# A nanobody against a putative rRNA methyltransferase

The target is the putative ribosomal RNA large subunit methyltransferase H from *Methanoregula boonei*.

Target sequence: MQVRIIAVGKIKERFLSEGIAEYTKRLSPYLKLSIVEIPEEHRGTRAPAGQEELAKEKEGGRILAAIPERAYVVALDLRGTEISSIELAARMHDWQLAGTNTIAFVIGGDLGLSDAVINRAAFRLSLSPLTFTHPMARLILVEQLYRACRINSGEPYHK

Starting nanobody, numbered sequentially along the chain: QVQLQESGGGLVQAGGSLRLSCAASGRTDSIVMMGWFRQAPGKEREFVATINWDSGRTYYTDSVKGRFTISRDNAKNTVYLQMNSLKPDDTAVYYCAAYAAIPTTPTNGKIEDYWGQGTQVTVSS

All structures and outcomes here are computed predictions, untested by experiment.

## Contacts with the target's helix and strand

The first step combines M33E and N108I, and as far as predicted binding goes, the pair is highly detrimental. In the starting nanobody, M33 of CDR1 rests on the target's helix at G61, L64 and A65, while N108 of CDR3 touches a target strand at I35. The variant cannot be placed reliably on the target. A charge on that nonpolar helical patch is plausibly costly, but the two replacements cannot be judged separately.

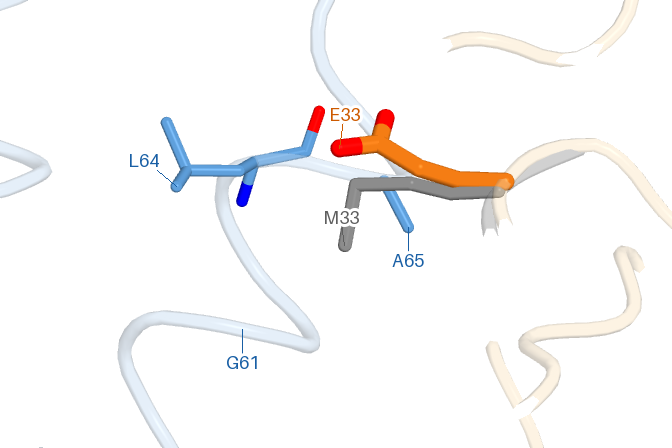
M33E beside target G61, L64 and A65, with the old side chain in gray, the new one in orange and target residues in blue. Each close-up shows one of several predicted models, with close polar atoms joined by dashes; some don't hold up in repeat predictions, and the text doesn't count them.

The next step assesses N52Y with A101L; the binder is predicted to far outperform the starting design. In CDR2, N52 only grazes target I67 and E69, whereas tyrosine lies against L64 and E69 and hydrogen-bonds to the backbone of L64 and I67. In CDR3, leucine reaches target V36, where alanine has no lasting contact. Binder R57 also gains a hydrogen bond to the backbone of target E69. Both larger side chains seem to fill unused space, and both are carried forward.

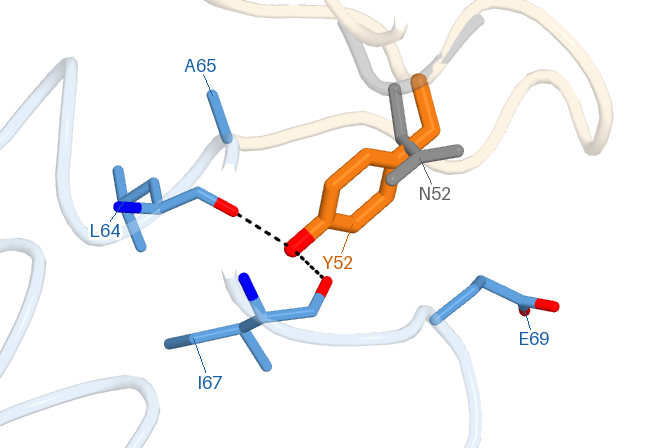
N52Y beside target L64, A65, I67 and E69.

Against the best design so far, S55T likely ties on predicted binding. Threonine keeps serine's contact with E69, in a target loop, and adds a hydrogen bond to it. That bond may be worth little more than the bonds to water it replaces. Serine stays.

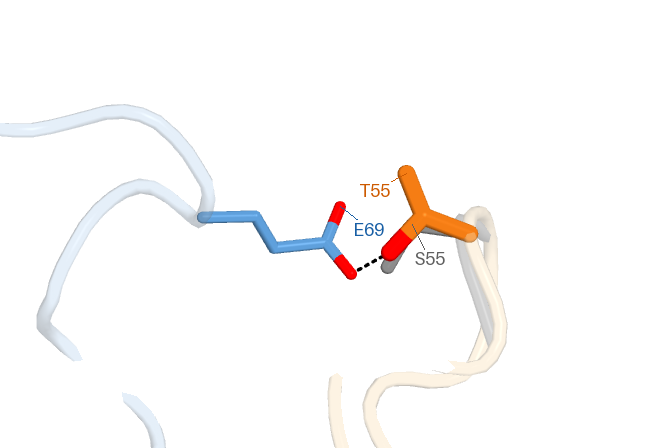
S55T beside target E69.

## CDR3 along the target's strand

The predicted effect of G109H on binding, judged against the best design so far, is a reduction. Both residues pair their backbone with that of target I35 and E37, and histidine also touches V36. Nearby, binder N108 loses its contact and hydrogen bond with target I35, while T107 gains a backbone bond there. A side chain at 109 may shift the loop unfavorably, and glycine is retained.

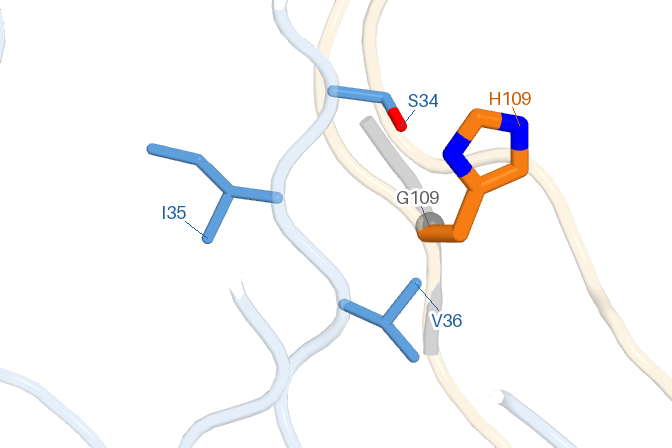
G109H beside target S34, I35 and V36.

With I111W, the nanobody is modelled as a much looser binder than the best design so far. Binder I111 nestles between the target's strand and helix, among I38, R62, A65 and A66, and shares a backbone hydrogen bond with E37. The tryptophan variant has no dependable bound arrangement, which suggests that the ring is too large for this recess. Isoleucine stays.

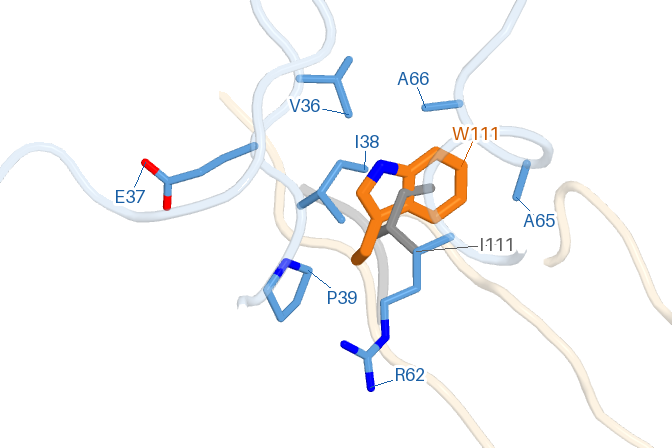
I111W, laid onto the earlier design's pose, among target V36, E37, I38, P39, R62, A65 and A66.

Under K110H, the interface is expected to become neither stronger nor weaker. Lysine only brushes target V36 and E37, while histidine settles against E37. This extra contact apparently adds little, and the replacement is not kept.

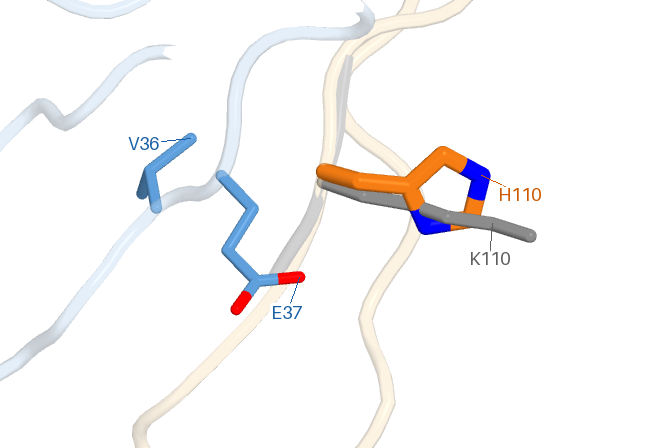
K110H beside target V36 and E37.

For predicted binding, L101M together with I111T is strongly detrimental. Methionine preserves the contact with target V36 and adds A66. Threonine still touches target I38 and A66, but loses R62, A65 and the backbone bond to E37. A small polar residue probably underfills the recess, though methionine may share the blame. Both are discarded.

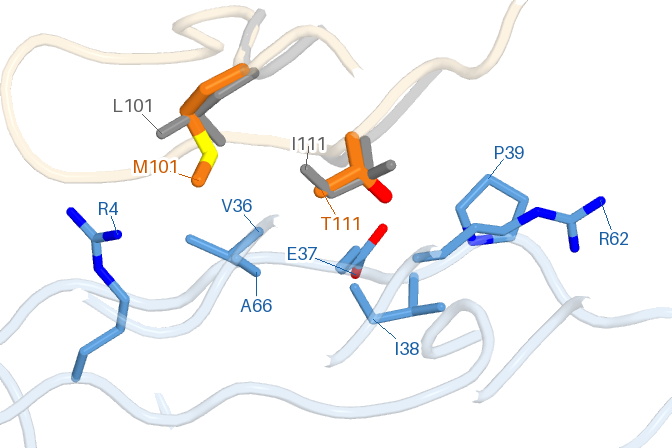
I111T and L101M among target R4, V36, E37, I38, P39, R62 and A66.

## Around the target's A65, E37 and R62

This step assesses V32F; the binder is predicted to fall far short of the best design so far. Binder V32 sits against A65 of the target helix, and with phenylalanine no trustworthy placement emerges. An aromatic ring may not fit where the compact valine does, and valine stays.

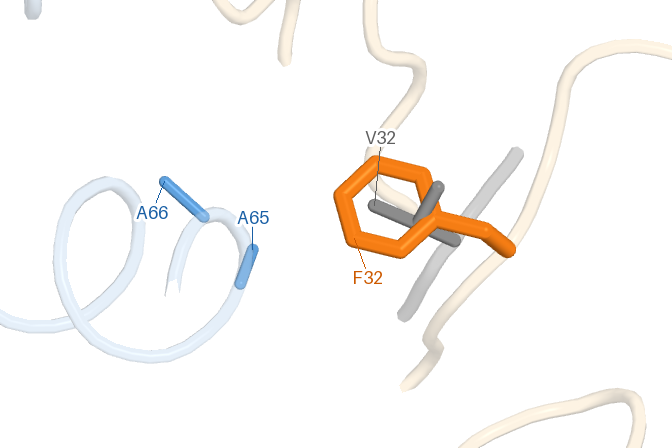
V32F beside target A65 and A66.

Against the best design so far, K110T likely wins on predicted binding. Where lysine scarcely meets target V36 and E37, threonine hydrogen-bonds to the backbone of E37, although binder I111 loses its own backbone bond to that residue. A short, branched side chain with a hydroxyl plausibly suits a position so close to a strand. K110T is carried forward.

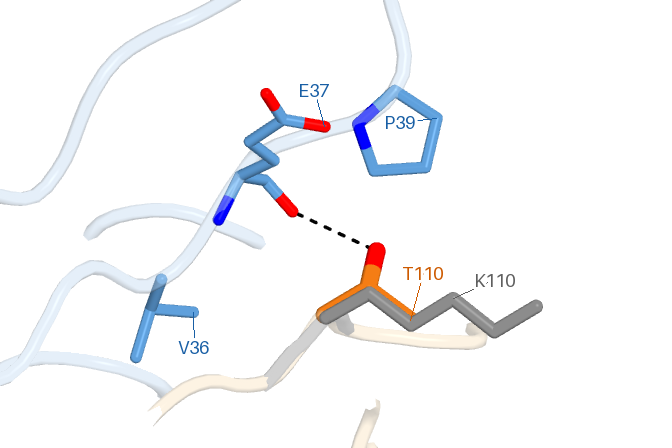
K110T beside target V36, E37 and P39.

The joint effect of V32A, T110K and D113E on computed binding is a large reduction. Alanine hardly reaches target A65, and the return to lysine gives up the hydrogen bond to target E37, undoing the previous gain. Glutamate keeps aspartate's salt bridge with target R62 but approaches the like charge of target E41. Each may contribute, and none is kept.

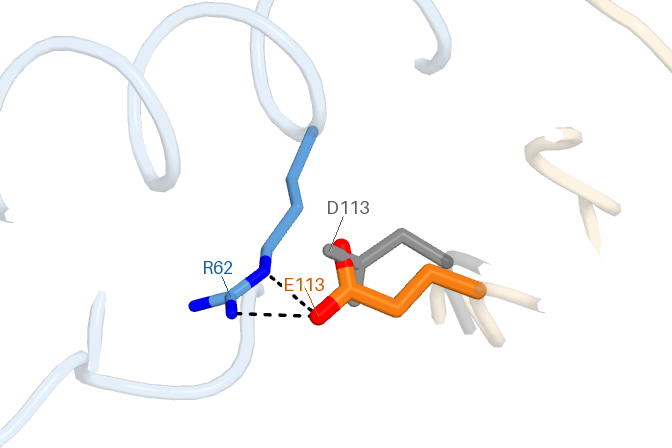
D113E beside target R62.

With D113E alone, the nanobody is predicted to bind more loosely than the best design so far. The contact and salt bridge with target R62 persist, and binder R45 is no longer near the like charge of target K58, so the contacts do not explain the loss. The shorter aspartate, which stays, may simply hold the bridge with better geometry.

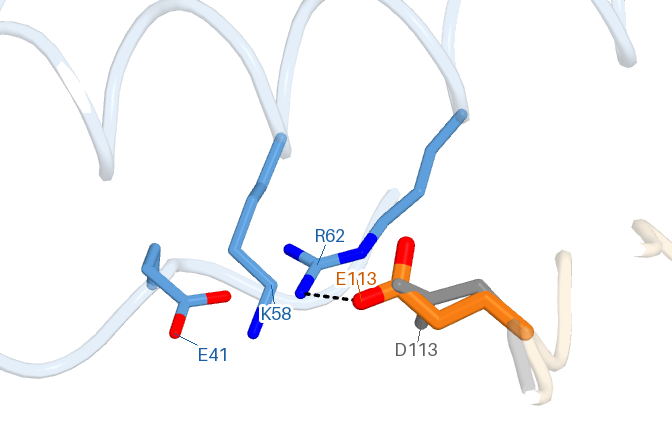
D113E among target E41, K58 and R62.

Under V32M, the interface is expected to weaken. Although longer than valine, methionine makes only glancing contact with target A65. Taken with the phenylalanine and alanine variants, this suggests that shape matters here as well as nonpolar character. Valine remains.

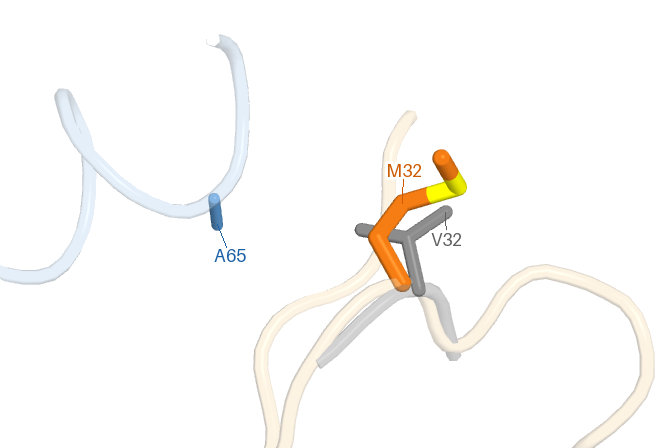
V32M beside target A65.

## CDR2 and CDR3 across the helix and its flanks

As far as predicted binding goes, Y52W with Y99N is highly detrimental. Tryptophan keeps the hydrogen bond to the backbone of target L64 and also leans on that residue. Binder Y99 covers target G61, R62 and A65, whereas asparagine reaches only A65. Binder R57 loses its bond to target E69, and new contacts from binder E44 to target Q51 and binder I111 to target V36 do not compensate. Uncovering the helix is a plausible cause, though not isolated here. Neither replacement is kept.

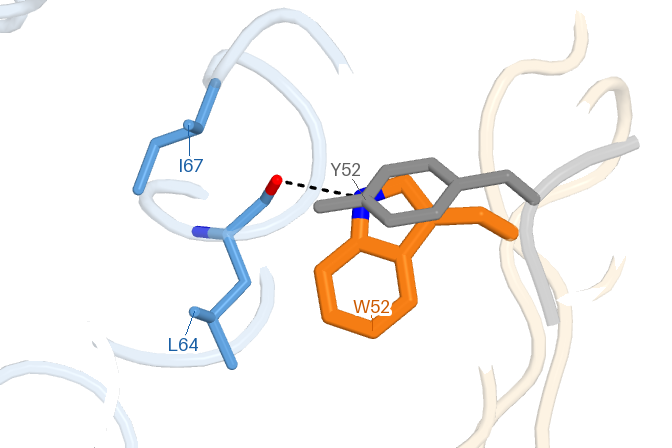
Y52W beside target L64 and I67.

The next step assesses R57K with D113F; the binder is predicted to underperform the best design so far by a wide margin. Lysine loses arginine's hydrogen bond to the backbone of target E69 while staying near the positive target R120. Phenylalanine touches target R62 but cannot form aspartate's salt bridge. Either lost polar interaction could matter, and both replacements are dropped.

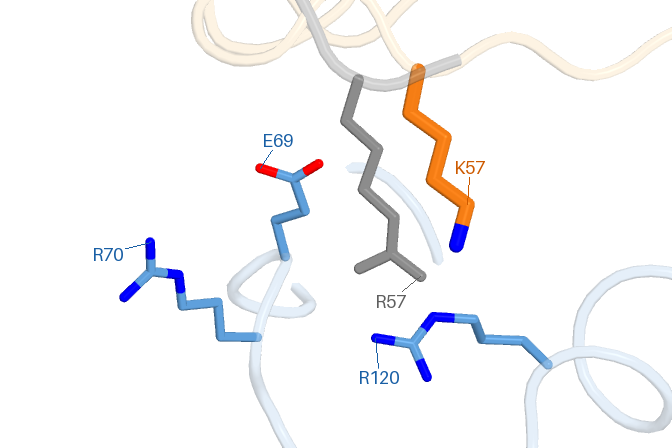
R57K beside target E69, R70 and R120.

Against the best design so far, N108Q with D113N likely loses heavily on predicted binding. Glutamine gives up the hydrogen bond and most of the contact with target I35, whose backbone binder T107 now engages. N113 still touches target R62, but without a salt bridge. Since asparagine is about the size of aspartate, this points to a role for charge, although N108Q may also contribute. The pair is set aside.

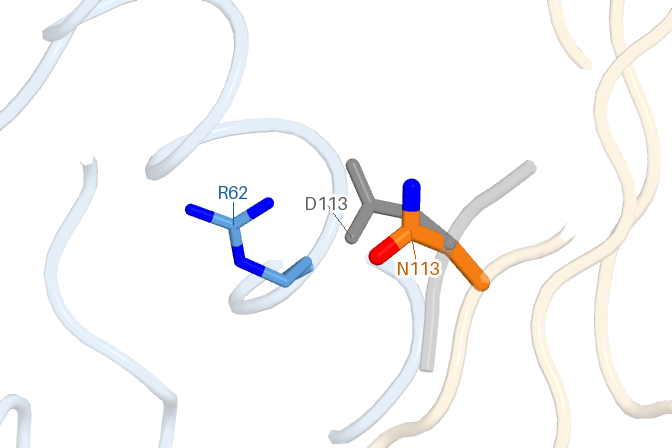
D113N beside target R62.

The combined effect of Y52K, S55G and N108T on predicted binding is an improvement. Lysine trades tyrosine's hydrogen bond to the backbone of target L64 for bonds to the backbone of A65 and I67. Glycine gives up serine's hydrogen bond to target E69, and threonine touches target I35 without asparagine's hydrogen bond. Binder M33 gains contact with target G61, and binder R57 meets target R120 and bonds to E69 through its own backbone. Binder D113 keeps only its salt bridge with target R62.

Lysine's positive charge plausibly suits the carbonyls exposed where the helix ends, and glycine may let CDR2 adjust, but no single replacement can be credited. All three are kept.

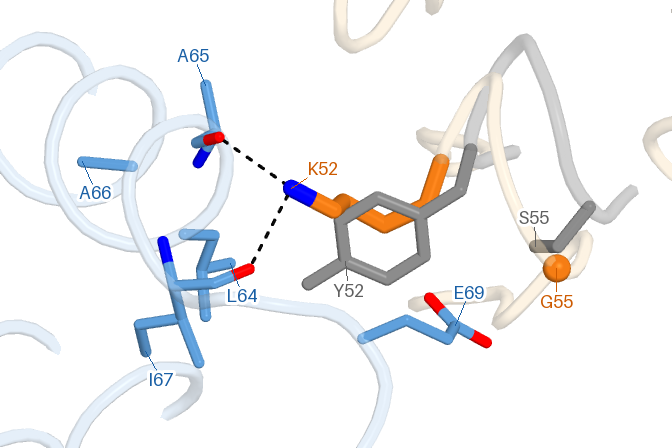
Y52K and S55G beside target L64, A65, A66, I67 and E69.

## The interface as a whole

The best design overall differs from the start by N52K, S55G, A101L, N108T and K110T. It is predicted to bind far better, with a confidently modelled interface.

Final sequence: QVQLQESGGGLVQAGGSLRLSCAASGRTDSIVMMGWFRQAPGKEREFVATIKWDGGRTYYTDSVKGRFTISRDNAKNTVYLQMNSLKPDDTAVYYCAAYALIPTTPTTGTIEDYWGQGTQVTVSS

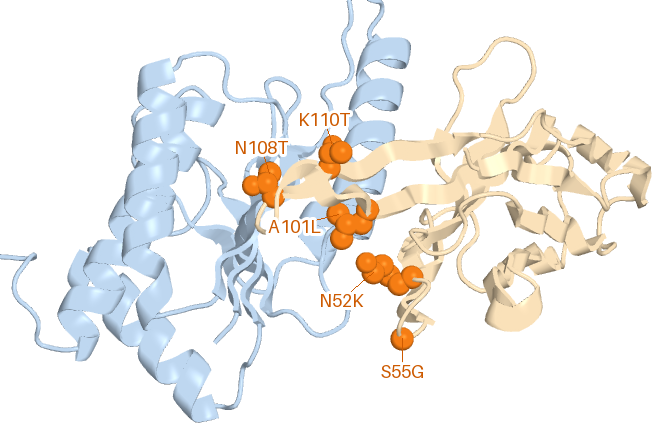
The final complex, with the target in pale blue, the binder in pale orange and side chains that differ from the start as orange spheres.

The predictions favor a binder that covers the target's helix from G61 to A66 with closely fitting, largely nonpolar side chains: a compact valine at 32, methionine at 33, an aromatic ring at 99 and isoleucine at 111. Aspartate at 113 is the preferred partner for target R62. Binder framework residues F37, E44, R45, F47 and W115 meet the earlier part of the helix, and Y59 meets target L64 and R120, though none of these is varied.

Along the target's strand, the predictions favor backbone pairing through glycine at 109, with threonine at 110 and leucine at 101 nearby. At the helix end, they favor a side chain at 52 that can reach the target's backbone and donate hydrogen bonds. They disfavor bulkier residues at 32, 109 and 111, and a longer acid at 113. Less certainly, because the evidence comes from combined replacements, they also disfavor a negative charge at 33, small polar residues at 99 or 111, and loss of the charge at 113.